# Exploring a nanobody interface on a Weissella antitoxin

The surface this nanobody covers is a set of helices and an adjoining loop, where hydrophobic side chains lie among acidic ones. It belongs to the antitoxin component of a Weissella toxin-antitoxin system. All structures and binding outcomes here are computed estimates, and none has been measured.

Target sequence: MENNNKDIRYLKAMLQFVDEIQEIASRQPLVDILDKPDVELSAIMMKLTQIGELVGRLSFNTIENYPDVPWIQIKGLRNTIVHEYEKVDREQLKDVITTDLDSLKDMLNDVVRNELRRTRNEF

Starting nanobody: QVQLVESGGGLVQAEGSLRLSCLVSGDDFKNSTVGWYRQAPGKQREFVARIFTRLFTDYADSVRGRFTISKDNSKKTLYLQMGSLQPEDTAVYYCRLGWRGDYWGQGTQVTVSS

Modelled complex:
């Protein structure tokens, strides 16, 4: 009853936001983004929010089929980085950009690959 | 082939600490969610903690604040630092790797004396 094609589009949109965050972070030293918070930091934070919103749009069937994907934590990622009074946690954001996004991208690509395989007739 | 080997269990007094380790052989440890489950005598196996990355961790409410899970990708080793141990923490602790499969270790006994 779920629309598998919608979920694949949402997952691919999440992957595109990850690529965009990584592109922003590649244009200048990360320390410059963190030490002078401006347009680049705001864009990264907005894209993390959009990734979380896309998790919320996934069908329950997709969530249940991949119980080992940390969906709840992905959805809350922006809030995890933001401290009280909406101050950005620079050490956590640095970990996200340098390490966690690559691992997340690999896991989400595997989900997309599996979902595409499930929608094909294979002979 | 994925194999998981737990170590670090033992007998400890209440309020004590233990550190469990789980060595994972095989591919994809970095990109896997790995975790700890436990089973006390006469009870069903229950979730304790799991980690994908440092920012993507989850704990059972009963252990939150007392246990810390961590993952060393270079050593392919999952850890559980257990503090403020109580007799109700007595169980066999199992390491699990979940992604593209469902792999379990053989377990390590933790016994907390009162």
């Amino acid at each position: 009853m779920e629309n598998n094609n919608k979920d694949i589009r949402y997952l691919k949109a999440m992957l595109q936001f990850v690529d965009e965050i990584q592109e922003i972070a590649s244009r200048q030293p990360l320390v410059d983004i963190l030490d002078k918070p401006d347009v680049e930091l705001s864009a990264i934070m907005m894209k993390l929010t959009q990734i979380g919103e896309l998790v919320g749009r996934l069908s329950f069937n997709t969530i249940e089929n991949y119980p080992d994907v940390p969906w709840i934590q992905i959805k809350g990622l922006r809030n995890t980085i933001v401290h009280e009074y909406e101050k950005v946690d620079r050490e956590q954001l640095k970990d996200v950009i340098t390490t966690d996004l690559d691992s997340l991208k690999d896991m989400l690509n595997d989900v997309v690959r599996n979902e595409l395989r499930r929608t094909r007739n294979e002979f | 082939q994925v194999q998981l080997v737990e170590s670090g269990g033992g007998l400890v007094q209440a309020e004590g600490s233990l550190r469990l380790s789980c060595l994972v052989s095989g591919d994809d440890f970095k990109n896997s969610t790995v975790g700890w489950y436990r089973q006390a005598p006469g009870k069903q196996r229950e979730f304790v903690a799991r980690i994908f990355t440092r920012l993507f961790t989850d704990y059972a409410d009963s252990v939150r604040g007392r246990f810390t899970i961590s993952k060393d990708n270079s050593k392919k080793t999952l850890y559980l630092q257990m503090g403020s141990l109580q007799p109700e923490d007595t169980a066999v602790y199992y390491c699990r790797l979940g992604w593209r499969g469902d792999y379990w270790g053989q377990g390590t006994q933790v016994t907390v004396s009162s």

Numbering runs sequentially along each chain, without an antibody numbering scheme. Every mutation is in the nanobody. Each variant is made from and compared with the working design, the best so far.

## 1. What does F52A+T57G do?

In CDR2, F52 packs against the target's P70, S103, L104 and M107, while the T57 backbone hydrogen-bonds to its Q73. Shrinking both is strongly disfavored by the calculation, which finds no reliable pose. Lost packing or a floppier backbone could be responsible, but the pair cannot be separated.

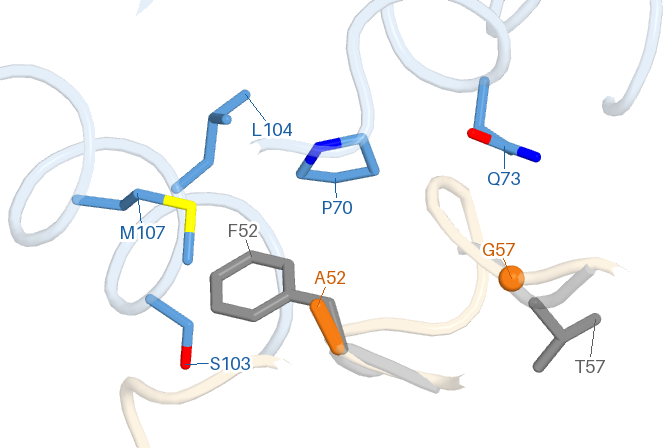
F52A+T57G overlaid on the earlier pose near P70, Q73 and M107, with old side chains gray, new ones orange and target residues blue. Dashes in these pictures mark polar contacts in a single prediction; the description keeps to bonds found in a majority of the models.

## 2. How does R54P fare?

R54 in CDR2 forms a salt bridge with the target's D95. With proline, predicted binding is essentially unchanged, and R54 stays. The new ring only grazes target D100, so the salt bridge appears dispensable.

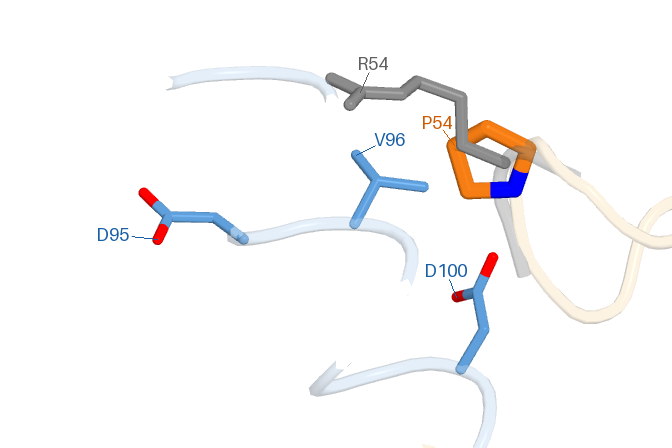
R54P beside target D95, V96 and D100.

## 3. What follows from L55V?

L55 in CDR2 rests against the target's Q92. The modelled interaction holds about level, and leucine is retained. Valine packs on target V96 and D100, while nanobody W99 loses its hydrogen bond to target D110. A smaller hydrophobic residue seems acceptable here.

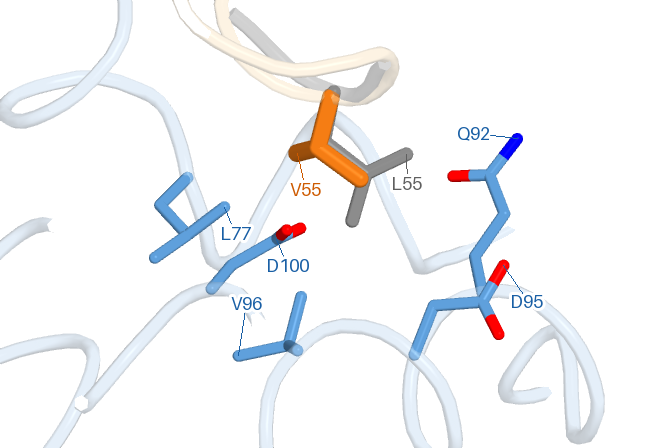
L55V with target Q92, V96 and D100.

## 4. What is the effect of N31S?

N31 in CDR1 hydrogen-bonds to the target's D106. Serine is predicted to boost binding and joins the working design. It only brushes target D106 and M107, so the contacts do not explain the gain.

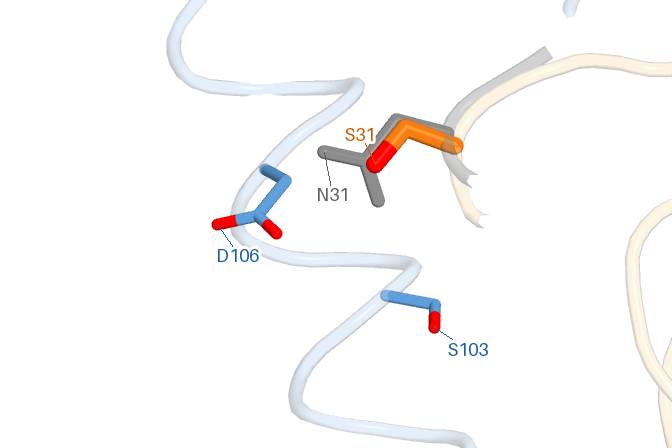
N31S next to target S103 and D106.

## 5. How does F52W compare?

F52 sits on the target's P70, S103, L104 and M107. With tryptophan the modelled interaction gets weaker. The larger ring keeps those partners and reaches target I74, but nanobody F56 loses I74, suggesting that the two rings compete for space.

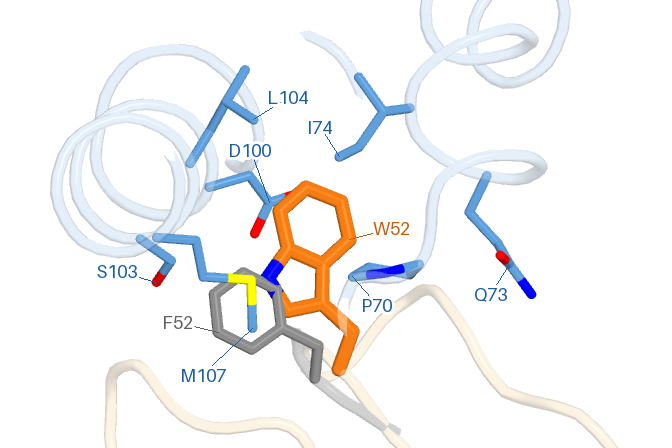
F52W among target P70, I74, L104 and M107.

## 6. What happens with G98Y?

G98 in CDR3 makes only glancing contact with the target's D68. Tyrosine is expected to hurt badly, and no dependable pose emerges. The loop may need glycine's small size or backbone freedom.

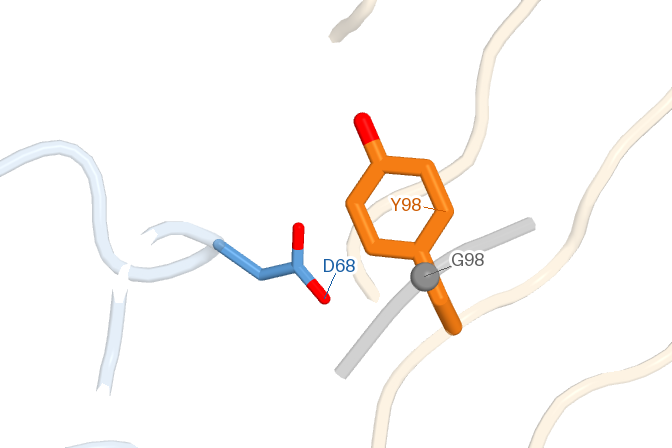
G98Y near target D68.

## 7. What does T33Y bring?

T33 in CDR1 lies against the target's D68 and hydrogen-bonds to its backbone. The variant is far inferior by the score. Tyrosine spreads over target D68, V69 and P70 but loses the hydrogen bond, which the extra packing apparently cannot replace.

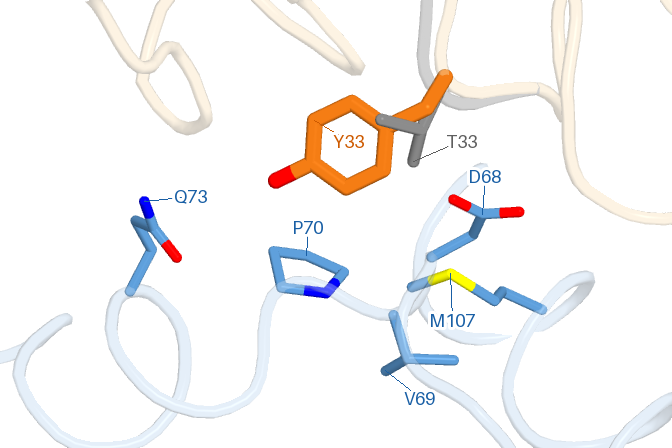
T33Y alongside target D68, V69 and P70.

## 8. How does L55N fare?

In the current model, L55 packs on the target's L77 and D100. Asparagine is predicted to diminish binding sharply, leaving the placement of the nanobody uncertain. Since valine is tolerated, polarity is a likelier problem than the exact shape.

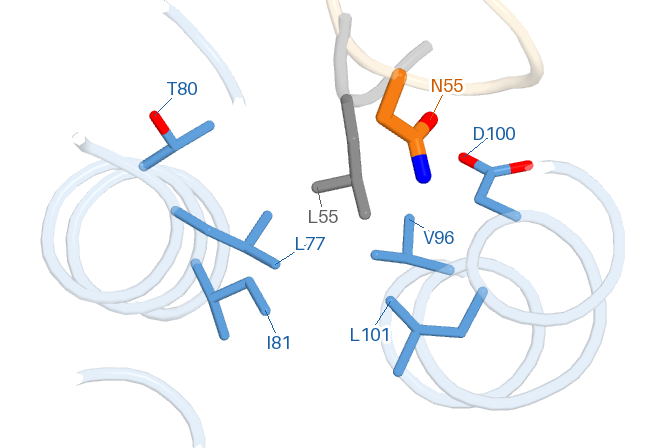
L55N overlaid on the earlier pose near target L77, V96 and D100.

## 9. What comes of D58Y?

D58 in CDR2 just reaches the target's Q73. The calculation disfavors tyrosine. It too only skims Q73, and nanobody F56 loses contact with target I74, so the added bulk may disturb a neighbor while contributing little itself.

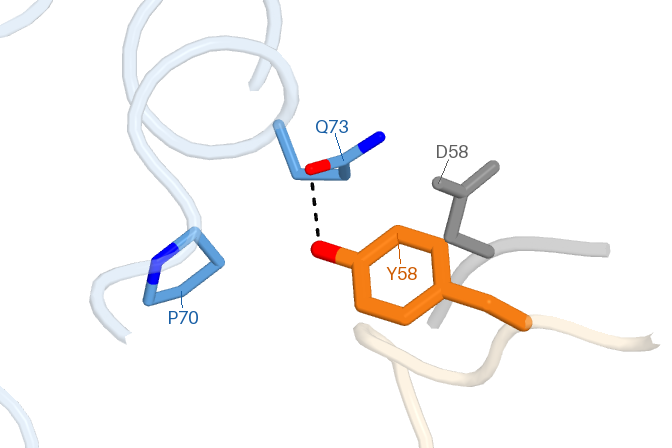
D58Y with target P70 and Q73.

## 10. What does R96Y do?

R96 in CDR3 forms a salt bridge with the target's D68. The modelled interaction gets much weaker, with no trustworthy pose. Tyrosine cannot supply a positive charge, and this charge pair probably helps anchor the target's loop.

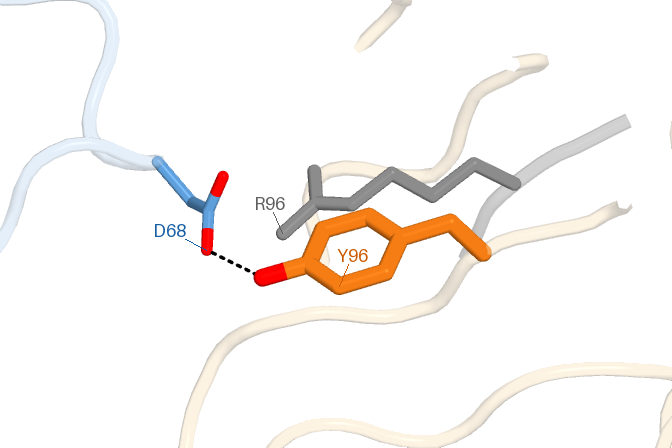
R96Y near target D68.

## 11. What is the effect of F52H?

Here F52, packed against the target's P70, S103, L104 and M107, becomes histidine. This is expected to hurt binding. Only M107 remains a partner. Nanobody F56 gains target D100 and M107, while W99 loses target Y66. Histidine is probably too polar for this largely hydrophobic patch.

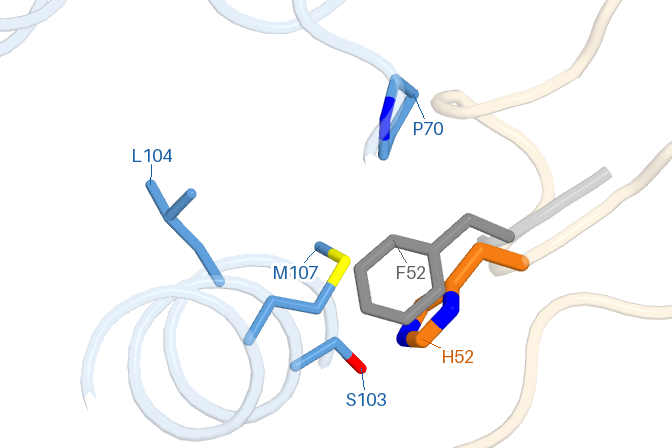
F52H facing target P70, S103, L104 and M107.

## 12. How does F52L+T57K compare?

F52 covers the same four target residues, and T57 now only grazes the target's Q73. The pair is superior by the score and becomes the working design. L52 keeps target P70, S103 and M107, K57 hardly contacts Q73, and nanobody R54 gains packing on target Q92. Leucine may fit the patch more comfortably, though this variant alone cannot assign credit.

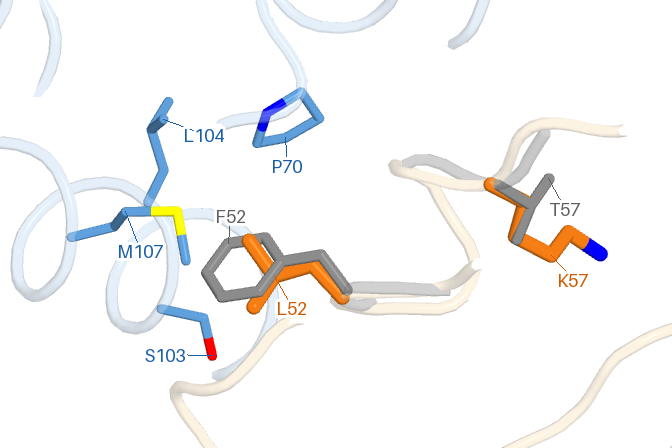
F52L+T57K with target P70, S103, L104 and M107.

## 13. What happens with L55P?

L55 now lies against the target's V96 and D100. Proline is predicted to diminish binding greatly and yields no convincing pose. Although nonpolar, it restricts the backbone and removes an amide hydrogen, which may distort CDR2.

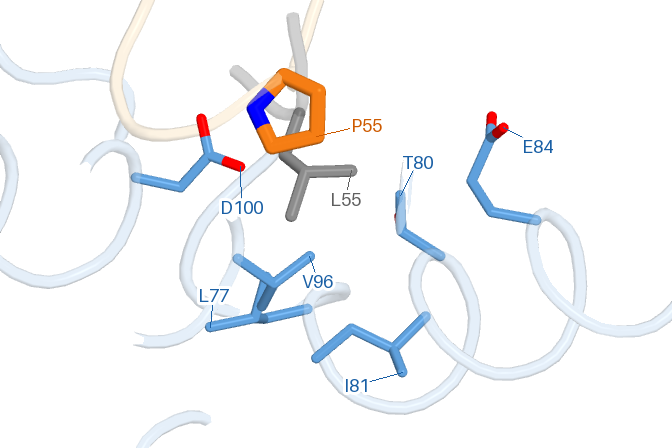
L55P overlaid on the earlier pose near target L77, V96 and D100.

## 14. What follows from F56L+G98E?

F56 in CDR2 packs on the target's P70, Q73, I74, L77 and L104, while G98 brushes its D68. Together the mutations are heavily disfavored by the calculation.

L56 loses target P70 and L77, and nanobody L55 shifts onto target T80, I81 and E84. E98 presses against target D68, whose salt bridge with nanobody R96 disappears. Reduced packing and repulsion between the acids are both plausible causes.

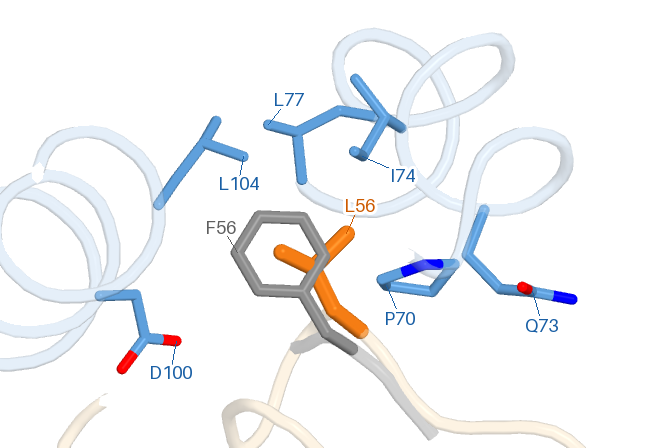
F56L, from F56L+G98E, among target P70, I74, L77 and L104.

## 15. What does K57T do?

K57 has only marginal contact with the target's Q73. Restoring threonine leaves predicted binding about the same, so lysine stays. T57 makes a backbone hydrogen bond to Q73, and nanobody F56 adds target D100. This points to F52L as the main source of the gain in variant 12.

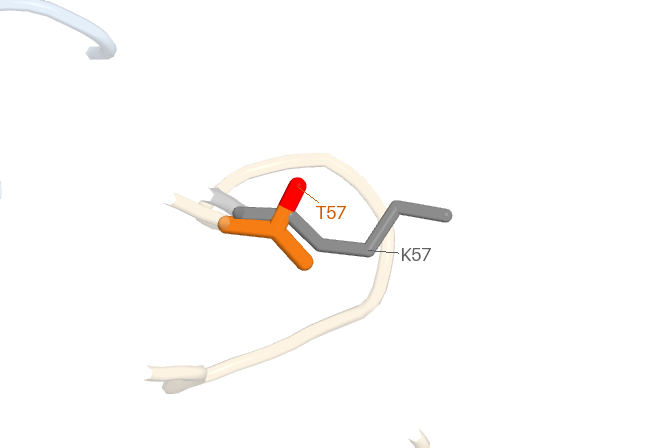
K57T, with no target residue close enough to be drawn.

## 16. How does F56Y fare?

F56 nestles among the target's P70, Q73, I74, L77 and L104. Adding a hydroxyl makes the modelled interaction much weaker. Tyrosine loses I74 and L104, and nanobody L55 trades target D100 for Q92. The hydroxyl probably keeps the ring from settling into this hydrophobic pocket.

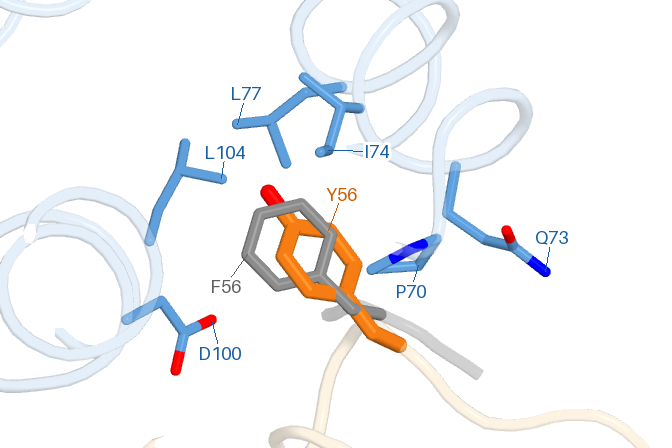
F56Y with target P70, I74, L77 and L104.

## 17. What comes of W99F?

W99 in CDR3 packs on the target's Y66, V69, M107, D110 and V111 and hydrogen-bonds to D110. Phenylalanine is expected to help, and it enters the working design.

F99 gives up Y66 and that hydrogen bond, keeps the other packing, and gains a backbone hydrogen bond to target D68. Nanobody T53 loses its hydrogen bond to target D100, and R54 leaves target Q92. The smaller, nonpolar ring may let CDR3 seat better.

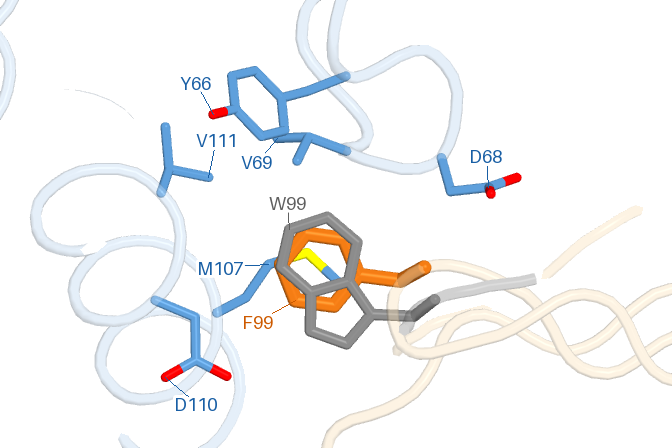
W99F among target D68, V69, M107, D110 and V111.

## 18. What is the effect of F99Y?

F99 packs on the target's V69, M107, D110 and V111, with its backbone bonded to D68. Tyrosine proves far inferior by the score.

It swaps V69 for target Y66 and adds hydrogen bonds to D110 and the backbones of M107 and V111. Nanobody T53 also regains its bond to target D100, so the contacts explain the drop poorly. Burying the hydroxyl may be costly, as may the new proximity of nanobody R100 to the like-charged target R113.

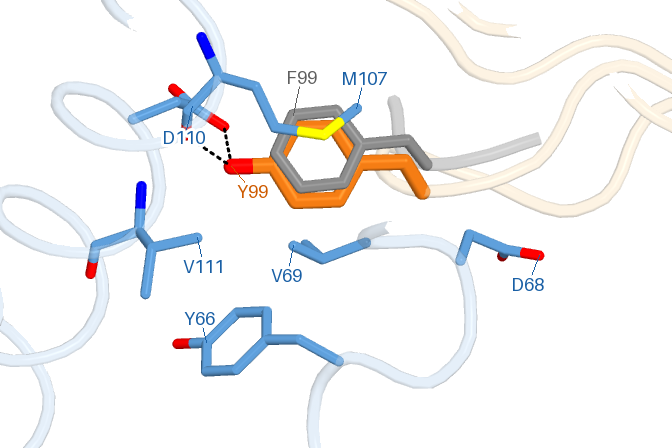
F99Y near target Y66, M107, D110 and V111.

## The resulting design

The best design is variant 17, which carries N31S+F52L+T57K+W99F. It has a confidently modelled interface and is predicted to bind far better than the starting nanobody.

Final sequence: QVQLVESGGGLVQAEGSLRLSCLVSGDDFKSSTVGWYRQAPGKQREFVARILTRLFKDYADSVRGRFTISKDNSKKTLYLQMGSLQPEDTAVYYCRLGFRGDYWGQGTQVTVSS

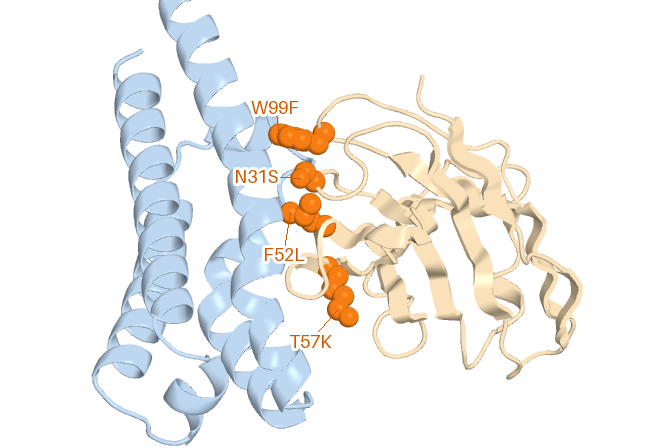
The final complex, with the target pale blue, the nanobody pale orange and side chains that differ from the start as orange spheres.

## What this target wants from a binder

The predictions favor well-fitted hydrophobic side chains at the center of the interface. Nanobody position 52 does best with leucine against target P70 and M107. Position 56 favors phenylalanine against target I74, L77 and L104, as does position 99 against target V69, M107 and V111. Position 55 accepts leucine or valine.

Around this core, the models favor keeping nanobody T33 and R96 on target D68, with glycine at nearby position 98. Serine is preferred at position 31 and hydrogen-bonds to target D106 in the final model. Nanobody R50 bonds to the backbone of target P67 and R100 pairs with target D110, though neither is tested by mutation. Positions 54 and 57 tolerate the limited changes tried.

The calculations argue against tyrosine at nanobody positions 33, 56, 58, 96, 98 and 99, tryptophan or histidine at 52, and asparagine or proline at 55. On this surface, a larger side chain or an extra hydrogen bond is no guarantee of stronger predicted binding.